Designing a minibinder for a bacterial redoxin domain-containing protein

How does a small helical protein grip a surface where arginines lie close to acidic side chains, with a tyrosine among them? Water already solvates such groups well, so a binder must repay the cost of displacing it. That is the problem posed by this site on a bacterial redoxin domain-containing protein.

Target sequence: MLQSEQVAPDFCLPTLDGRVACRSDYRRQHRNLALLFLPAVLDHDWRNLLRDLSVSYAALQDANADALVIVNIPVPDAVALAEELELPLPVAVDERGDVTREYDVPDGAVIVLDRYGAPEEVWRPPTLPRAHDIVAAAQRSEMACPECSVTHWPVETAVHAG

Starting binder, 87 residues: SEAYELLLSRGISKKEIGYLFELIKEIQEKGAADNPELRSDAVSFFKDLLENHKGNVKEASEAVEEVLKGNPEALEIFREVLKEFLQ

This is the structural model for those sequences.
């Protein structure tokens, strides 16, 4: 269960490329993290988001953020989906649905976690962000950390992020 | 918990507390001496915490030290960072 300004539950999930993705790894690296919990059936809006985010990934990384796609389907189906979409993003498989249940996102969600692992923004159906909304959330997270390695955000950016 | 409430009462944010508790657990399980990346994470977090609370360092640091009493390795790291911060 996600609560604002509290560190989200940790998880470790296998990824399709044979690695393991843990939420806490991103915390240790002081990176923001966009989590995309996919619904079982992807409509056109979800497919467009994944494509647009993939194209915008450099902008996300410029905001000190990575993205992780999480699916609650069997591994063979996840492989087929990633191949169909030609996803350049890492895909983690929550095959038993334990993480999906703990995050309470059975119908999908997009969540941006700050570098502490706490939610900066949460979108749940029927609300789906555009790729630039995800990037903007990561940028807001960076501005909210006044003593991080970035010495100062420009004043105009702080006003827009507000 | 008593540790959570103490830290919160001294102005340490909920997300800073959550980070601290994850860090303590990891240091207890793995040790920082054999895990330089974990040690570096702890150093960076403690520096950020002290900077975020520079207007109230005494109260913040005392609360953190109290919470770290059960984890000598984490306490040692915090005291090194605190000493450097106060120079």
């Amino acid at each position: 269960m996600l609560q604002s300004e509290q560190v989200a539950p940790d998880f470790c999930l296998p990824t399709l490329d044979g690695r393991v993705a843990c939420r806490s790894d991103y915390r240790r690296q002081h990176r923001n993290l966009a989590l995309l919990f996919l619904p079982a059936v992807l409509d056109h809006d979800w497919r467009n988001l994944l494509r647009d985010l993939s194209v915008s990934y450099a902008a996300l990384q410029d905001a000190n953020a990575d993205a992780l796609v999480i699916v609650n389907i069997p591994v063979p189906d996840a492989v087929a989906l990633a191949e169909e979409l030609e996803l350049p993003l890492p895909v983690a498989v929550d095959e038993r649905g334990d993480v999906t249940r703990e995050y309470d996102v059975p119908d999908g969600a997009v969540i941006v976690l700050d570098r502490y692992g706490a939610p900066e923004e949460v979108w749940r159906p029927p609300t789906l962000p555009r790729a630039h909304d995800i990037v903007a959330a990561a940028q807001r997270s960076e501005m909210a950390c006044p003593e991080c390695s970035v010495t100062h955000w420009p004043v105009e950016t702080a006003v827009h992020a507000g | 918990s008593e540790a959570y409430e103490l830290l919160l009462s001294r102005g340490i944010s909920k997300k800073e507390i959550g980070y601290l508790f994850e860090l303590i657990k990891e240091i207890q399980e793995k040790g920082a001496a054999d895990n330089p990346e974990l040690r570096s994470d702890a150093v960076s977090f403690f520096k950020d915490l002290l900077e975020n609370h520079k207007g109230n360092v005494k109260e913040a640091s005392e609360a953190v030290e109290e919470v770290l009493k059960g984890n000598p390795e984490a306490l040692e790291i915090f005291r090194e960072v605190l000493k450097e911060f106060l120079q």

All structures and binding outcomes here are computed, and none is measured. The starting binder lays helices 2 and 3 against the target, around its Arg27 and Tyr116. Each mutant is made from the best design so far, called the reference, and compared with it.

Problem: What happens when the binder takes E22K in helix 2 and D48L in helix 3?

Solution: The mutant is predicted to bind far worse and has no reliable pose. The binder's Glu22 forms salt bridges with the target's Arg23 and Arg27, while its Asp48 only grazes the target's Tyr116 and Glu147. Lysine facing arginines is a plausible cause, but the two mutations cannot be separated.

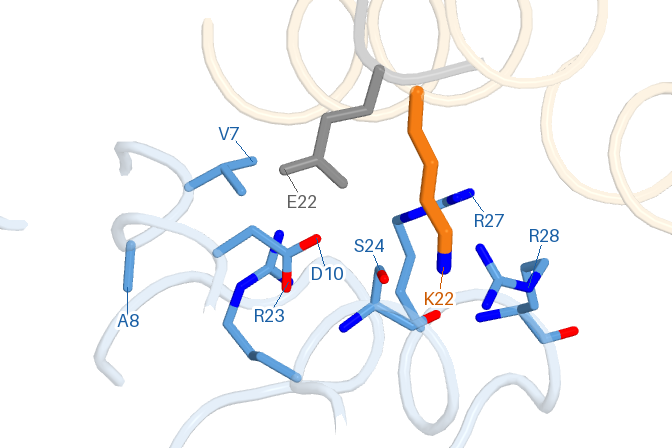
E22K laid onto the earlier pose near the target's Asp10, Arg23 and Arg27, with the old side chain gray, the new one orange and target residues blue. Only one of the repeated predictions is pictured each time, with dashes for its possible hydrogen bonds; the description keeps to bonds found in a majority of the models.

Problem: How does L23M, in helix 2, fare?

Solution: It is predicted to improve binding and becomes the reference. Leucine makes no lasting target contact, whereas methionine brushes the target's Arg27, and the binder's Tyr19 gains a hydrogen bond to that arginine. The flexible, nonpolar side chain may help its neighbors settle.

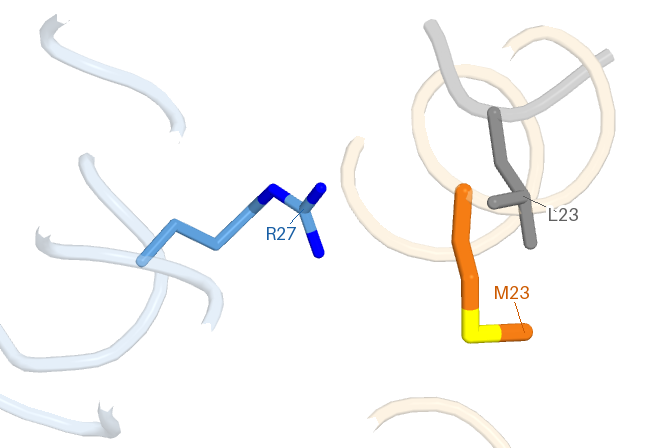
L23M beside the target's Arg27.

Problem: What do K15L and Y19N do together in helix 2?

Solution: The predicted effect is strongly negative, leaving no trustworthy pose. The binder's Lys15 pairs with the target's Asp114 and rests against its Glu5, Tyr116 and Ala118. The binder's Tyr19 hydrogen-bonds to the target's Arg27 and lies against both it and Tyr116. Losing the charge, the ring or both could be responsible.

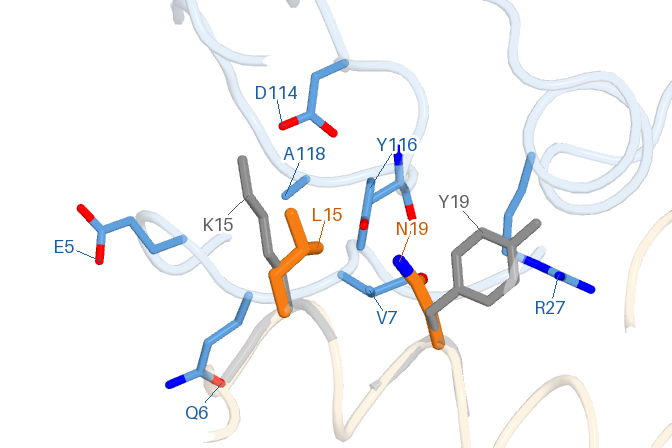
K15L and Y19N laid onto the earlier pose near the target's Arg27, Asp114 and Tyr116.

Problem: What follows from M23D in helix 2 with F45Q in helix 3?

Solution: The pair scores far below the reference, and its placement is uncertain. The binder's Met23 and Phe45 only skim the target's Arg27 and Tyr116, respectively, so lost contacts explain little. Making both positions polar may disturb the binder's own packing.

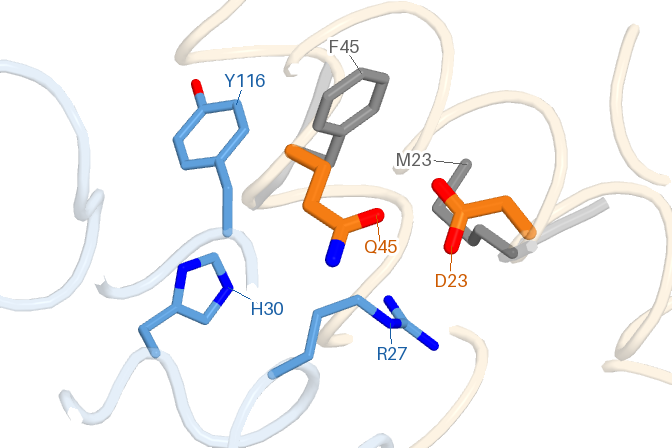
M23D and F45Q laid onto the earlier pose near the target's Arg27, His30 and Tyr116.

Problem: What is the effect of E22I?

Solution: It is predicted to impair binding severely, and no dependable pose emerges. Isoleucine removes a negative charge near the target's Asp10, but cannot form salt bridges with its Arg23 and Arg27. Those attractions appear to outweigh the repulsion.

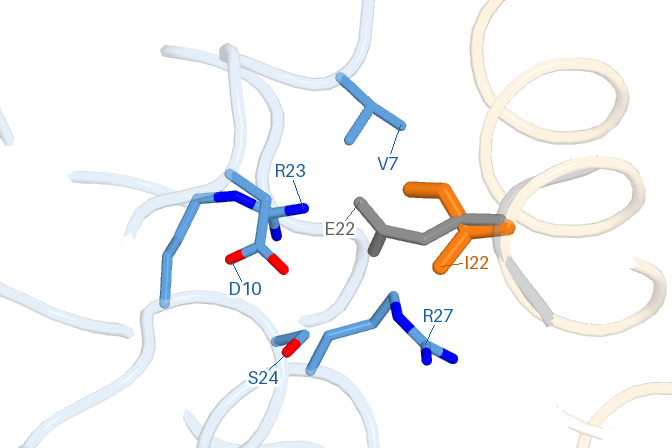
E22I laid onto the earlier pose near the target's Asp10, Arg23 and Arg27.

Problem: How does M23K compare with the reference?

Solution: It scores far below, with no convincing placement. Lysine puts a positive charge where methionine brushes the target's Arg27, which may cause repulsion. Taken together, the variants suggest that this position prefers a nonpolar side chain.

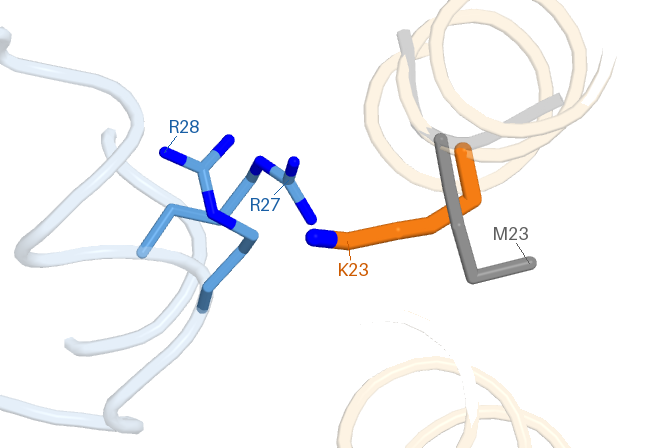
M23K laid onto the earlier pose near the target's Arg27 and Arg28.

Problem: What does D41Q do in helix 3?

Solution: This mutant is predicted to bind much worse, and its pose is unresolved. The binder's Asp41 forms a salt bridge with the target's Arg27 and leans on its Arg28. Glutamine is both neutral and longer, and either difference could matter.

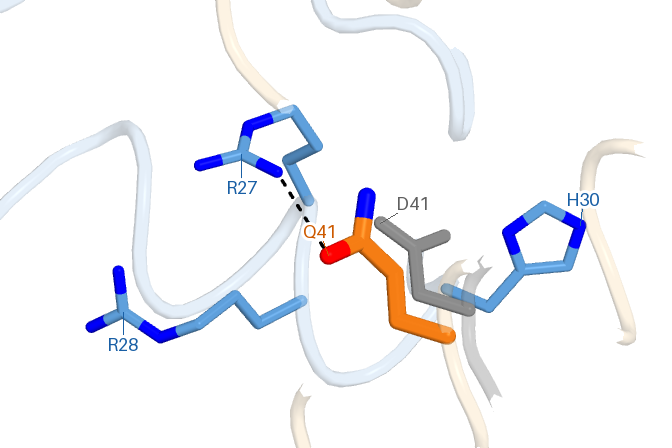
D41Q with the target's Arg27, Arg28 and His30.

Problem: What comes of K14Q in helix 2 with G55N in a loop?

Solution: The predicted effect is positive, and both mutations enter the reference. The binder's Gln14 keeps the lysine's contact with the target's Gln6 and adds a hydrogen bond, an interaction that suits two amides. Neither residue at position 55 touches the target consistently. The new bond is a plausible explanation, though neither mutation is tested alone.

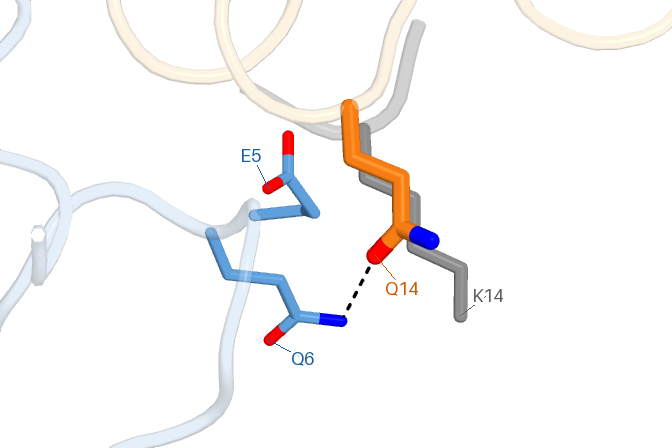
K14Q beside the target's Glu5 and Gln6.

Problem: How does E22D affect the design?

Solution: Binding is predicted to be far worse. Aspartate keeps the salt bridges to the target's Arg23 and Arg27. Along the helix, however, the binder's Gln14 leaves the target's Gln6 for Glu5, and the binder's Lys15 loses its backbone hydrogen bond to that glutamate. The shorter acid may reach the arginines only by shifting the helix.

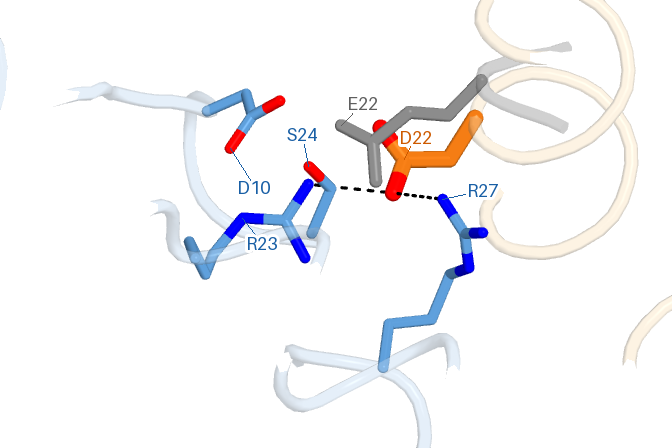
E22D with the target's Asp10, Arg23 and Arg27.

Problem: And E51D, in helix 3?

Solution: Predicted binding is essentially unchanged, so the reference stays. Glutamate rests against the target's Val150, while aspartate just reaches its Pro146. This contact seems to contribute little.

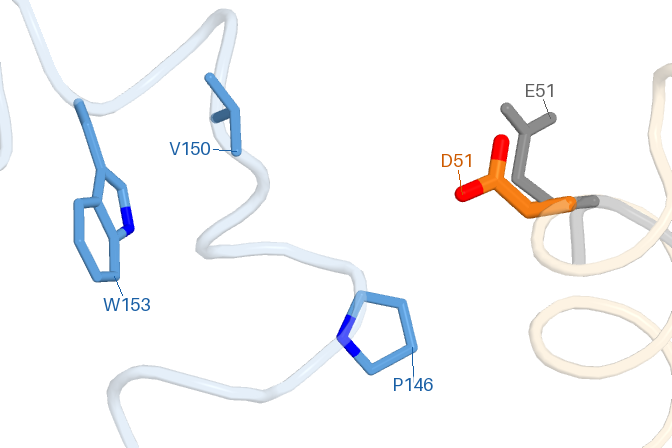
E51D near the target's Pro146, Val150 and Trp153.

Problem: What results from D41E?

Solution: The predicted effect is large and negative. Glutamate retains the salt bridge to the target's Arg27 and the contact with its Arg28, but the binder's Tyr19 loses a hydrogen bond to Arg27. The extra methylene may displace the arginine, which would also fit the result with the similarly long glutamine.

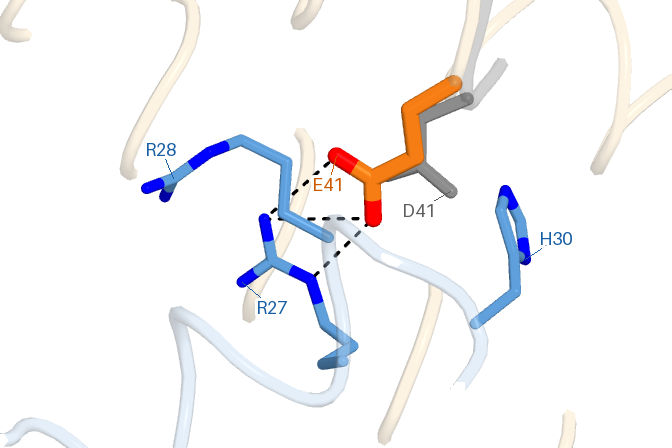
D41E with the target's Arg27, Arg28 and His30.

Problem: What does K15L do alone?

Solution: It is predicted to impair binding greatly, and the binder cannot be placed with confidence. In this reference, the binder's Lys15 forms salt bridges with the target's Glu5 and Asp114. Leucine might mimic its packing against the target's Tyr116 and Ala118, but offers the acids no partner.

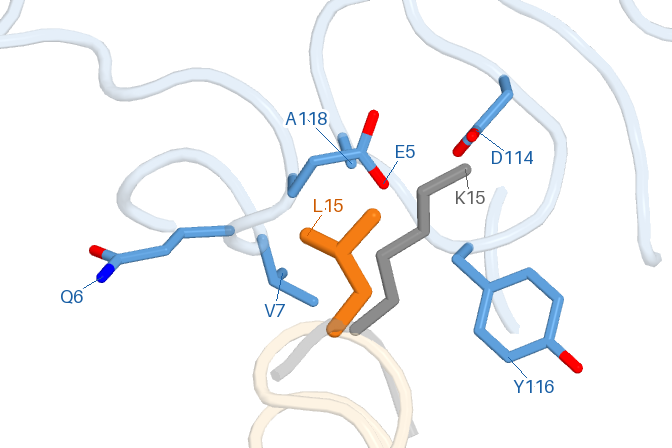
K15L laid onto the earlier pose near the target's Glu5, Asp114, Tyr116 and Ala118.

Problem: How does Y19L fare with E84Q in helix 5?

Solution: The mutant falls far below the reference in predicted binding and lacks a settled pose. Leucine has neither the ring that the binder's Tyr19 sets against the target's Arg27 and Tyr116 nor its hydrogen-bonding hydroxyl. The binder's Glu84 has no stable target contact, so Y19L is the likelier cause, though it is not isolated.

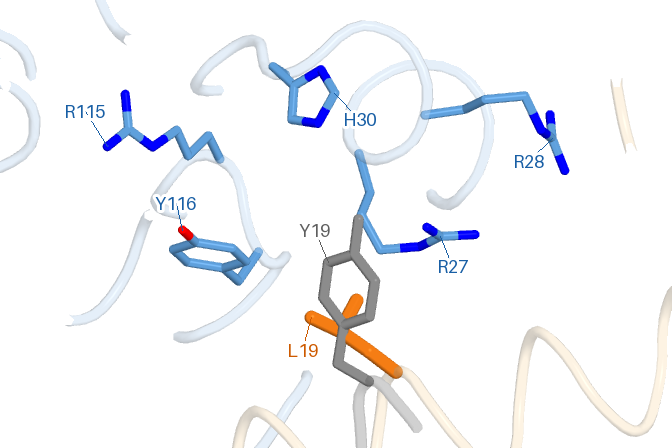
Y19L among the target's Arg27, His30 and Tyr116.

Problem: What happens with Y19W?

Solution: It is predicted to bind far worse, with no credible pose. Tryptophan is aromatic but bulkier, and lacks the hydroxyl. Tyrosine's shape and its hydrogen bonds to the target's Arg27 therefore seem to matter beyond aromaticity.

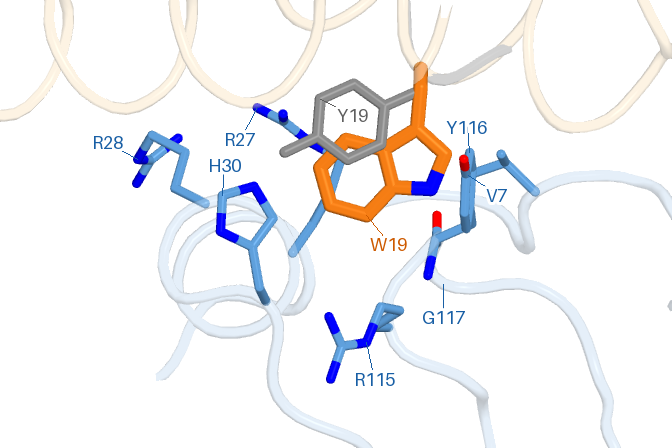
Y19W laid onto the earlier pose near the target's Arg27, His30 and Tyr116.

Problem: What does K30M do in helix 2?

Solution: It scores above the reference and replaces it. Neither side chain makes a persistent target contact, so contacts do not explain the gain. In the starting design this lysine lies near the target's Arg28, and removing its charge may ease a longer-range repulsion.

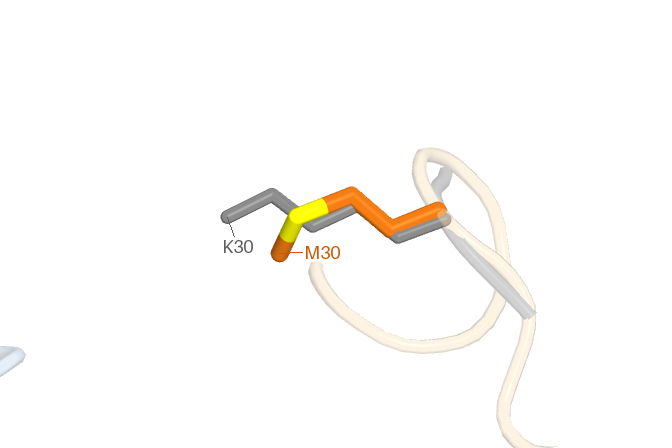
K30M, with no target residue close enough to be drawn.

Problem: What is the outcome of Q14V with Y19I?

Solution: The pair is predicted to impair binding sharply, and no clear pose is found. Valine cannot keep the side-chain hydrogen bond to the target's Gln6, nor can isoleucine keep tyrosine's bonds to the target's His30 and Arg27 backbone. Both are also beta-branched, which helices tend to disfavor. Their separate effects are unknown.

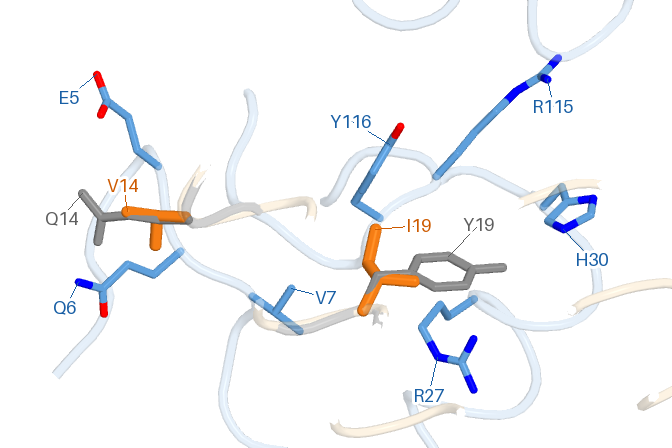
Q14V and Y19I laid onto the earlier pose near the target's Gln6, Arg27, His30 and Tyr116.

The best design carries K14Q, L23M, K30M and G55N. It is predicted to bind far better than the starting design, with a confidently modelled interface.

Final sequence: SEAYELLLSRGISQKEIGYLFEMIKEIQEMGAADNPELRSDAVSFFKDLLENHKNNVKEASEAVEEVLKGNPEALEIFREVLKEFLQ

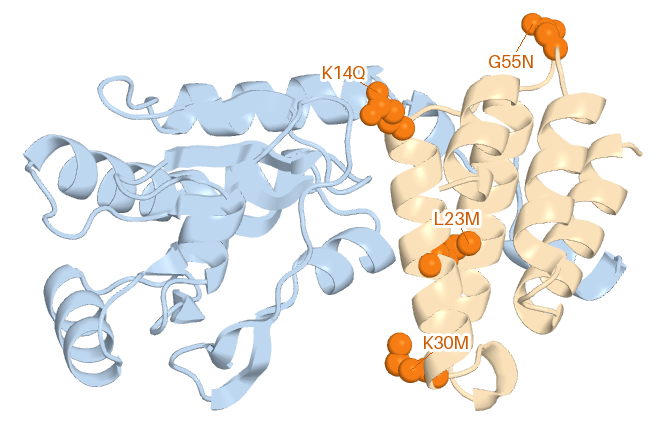
The whole final complex, with the target pale blue, the binder pale orange and side chains that differ from the start as orange spheres.

The predictions favor a binder that surrounds the target's Arg27 with side chains of the right charge and length: glutamate at binder position 22, aspartate at 41, and tyrosine at 19, which also meets the target's Tyr116 and His30. The binder's Glu26 pairs with the target's Arg27 and Arg28 too, though it is never varied. Toward the other end of helix 2, they favor lysine at 15 for the target's Asp114, and possibly glutamine at 14 for its Gln6.

At the margins, methionine is favored at binder positions 23 and 30, and either acid serves at 51. The predictions argue against adding positive charge near the target's arginines, removing the charge at 15, 22 or 41, replacing Tyr19, or swapping one acid for the other at 22 or 41.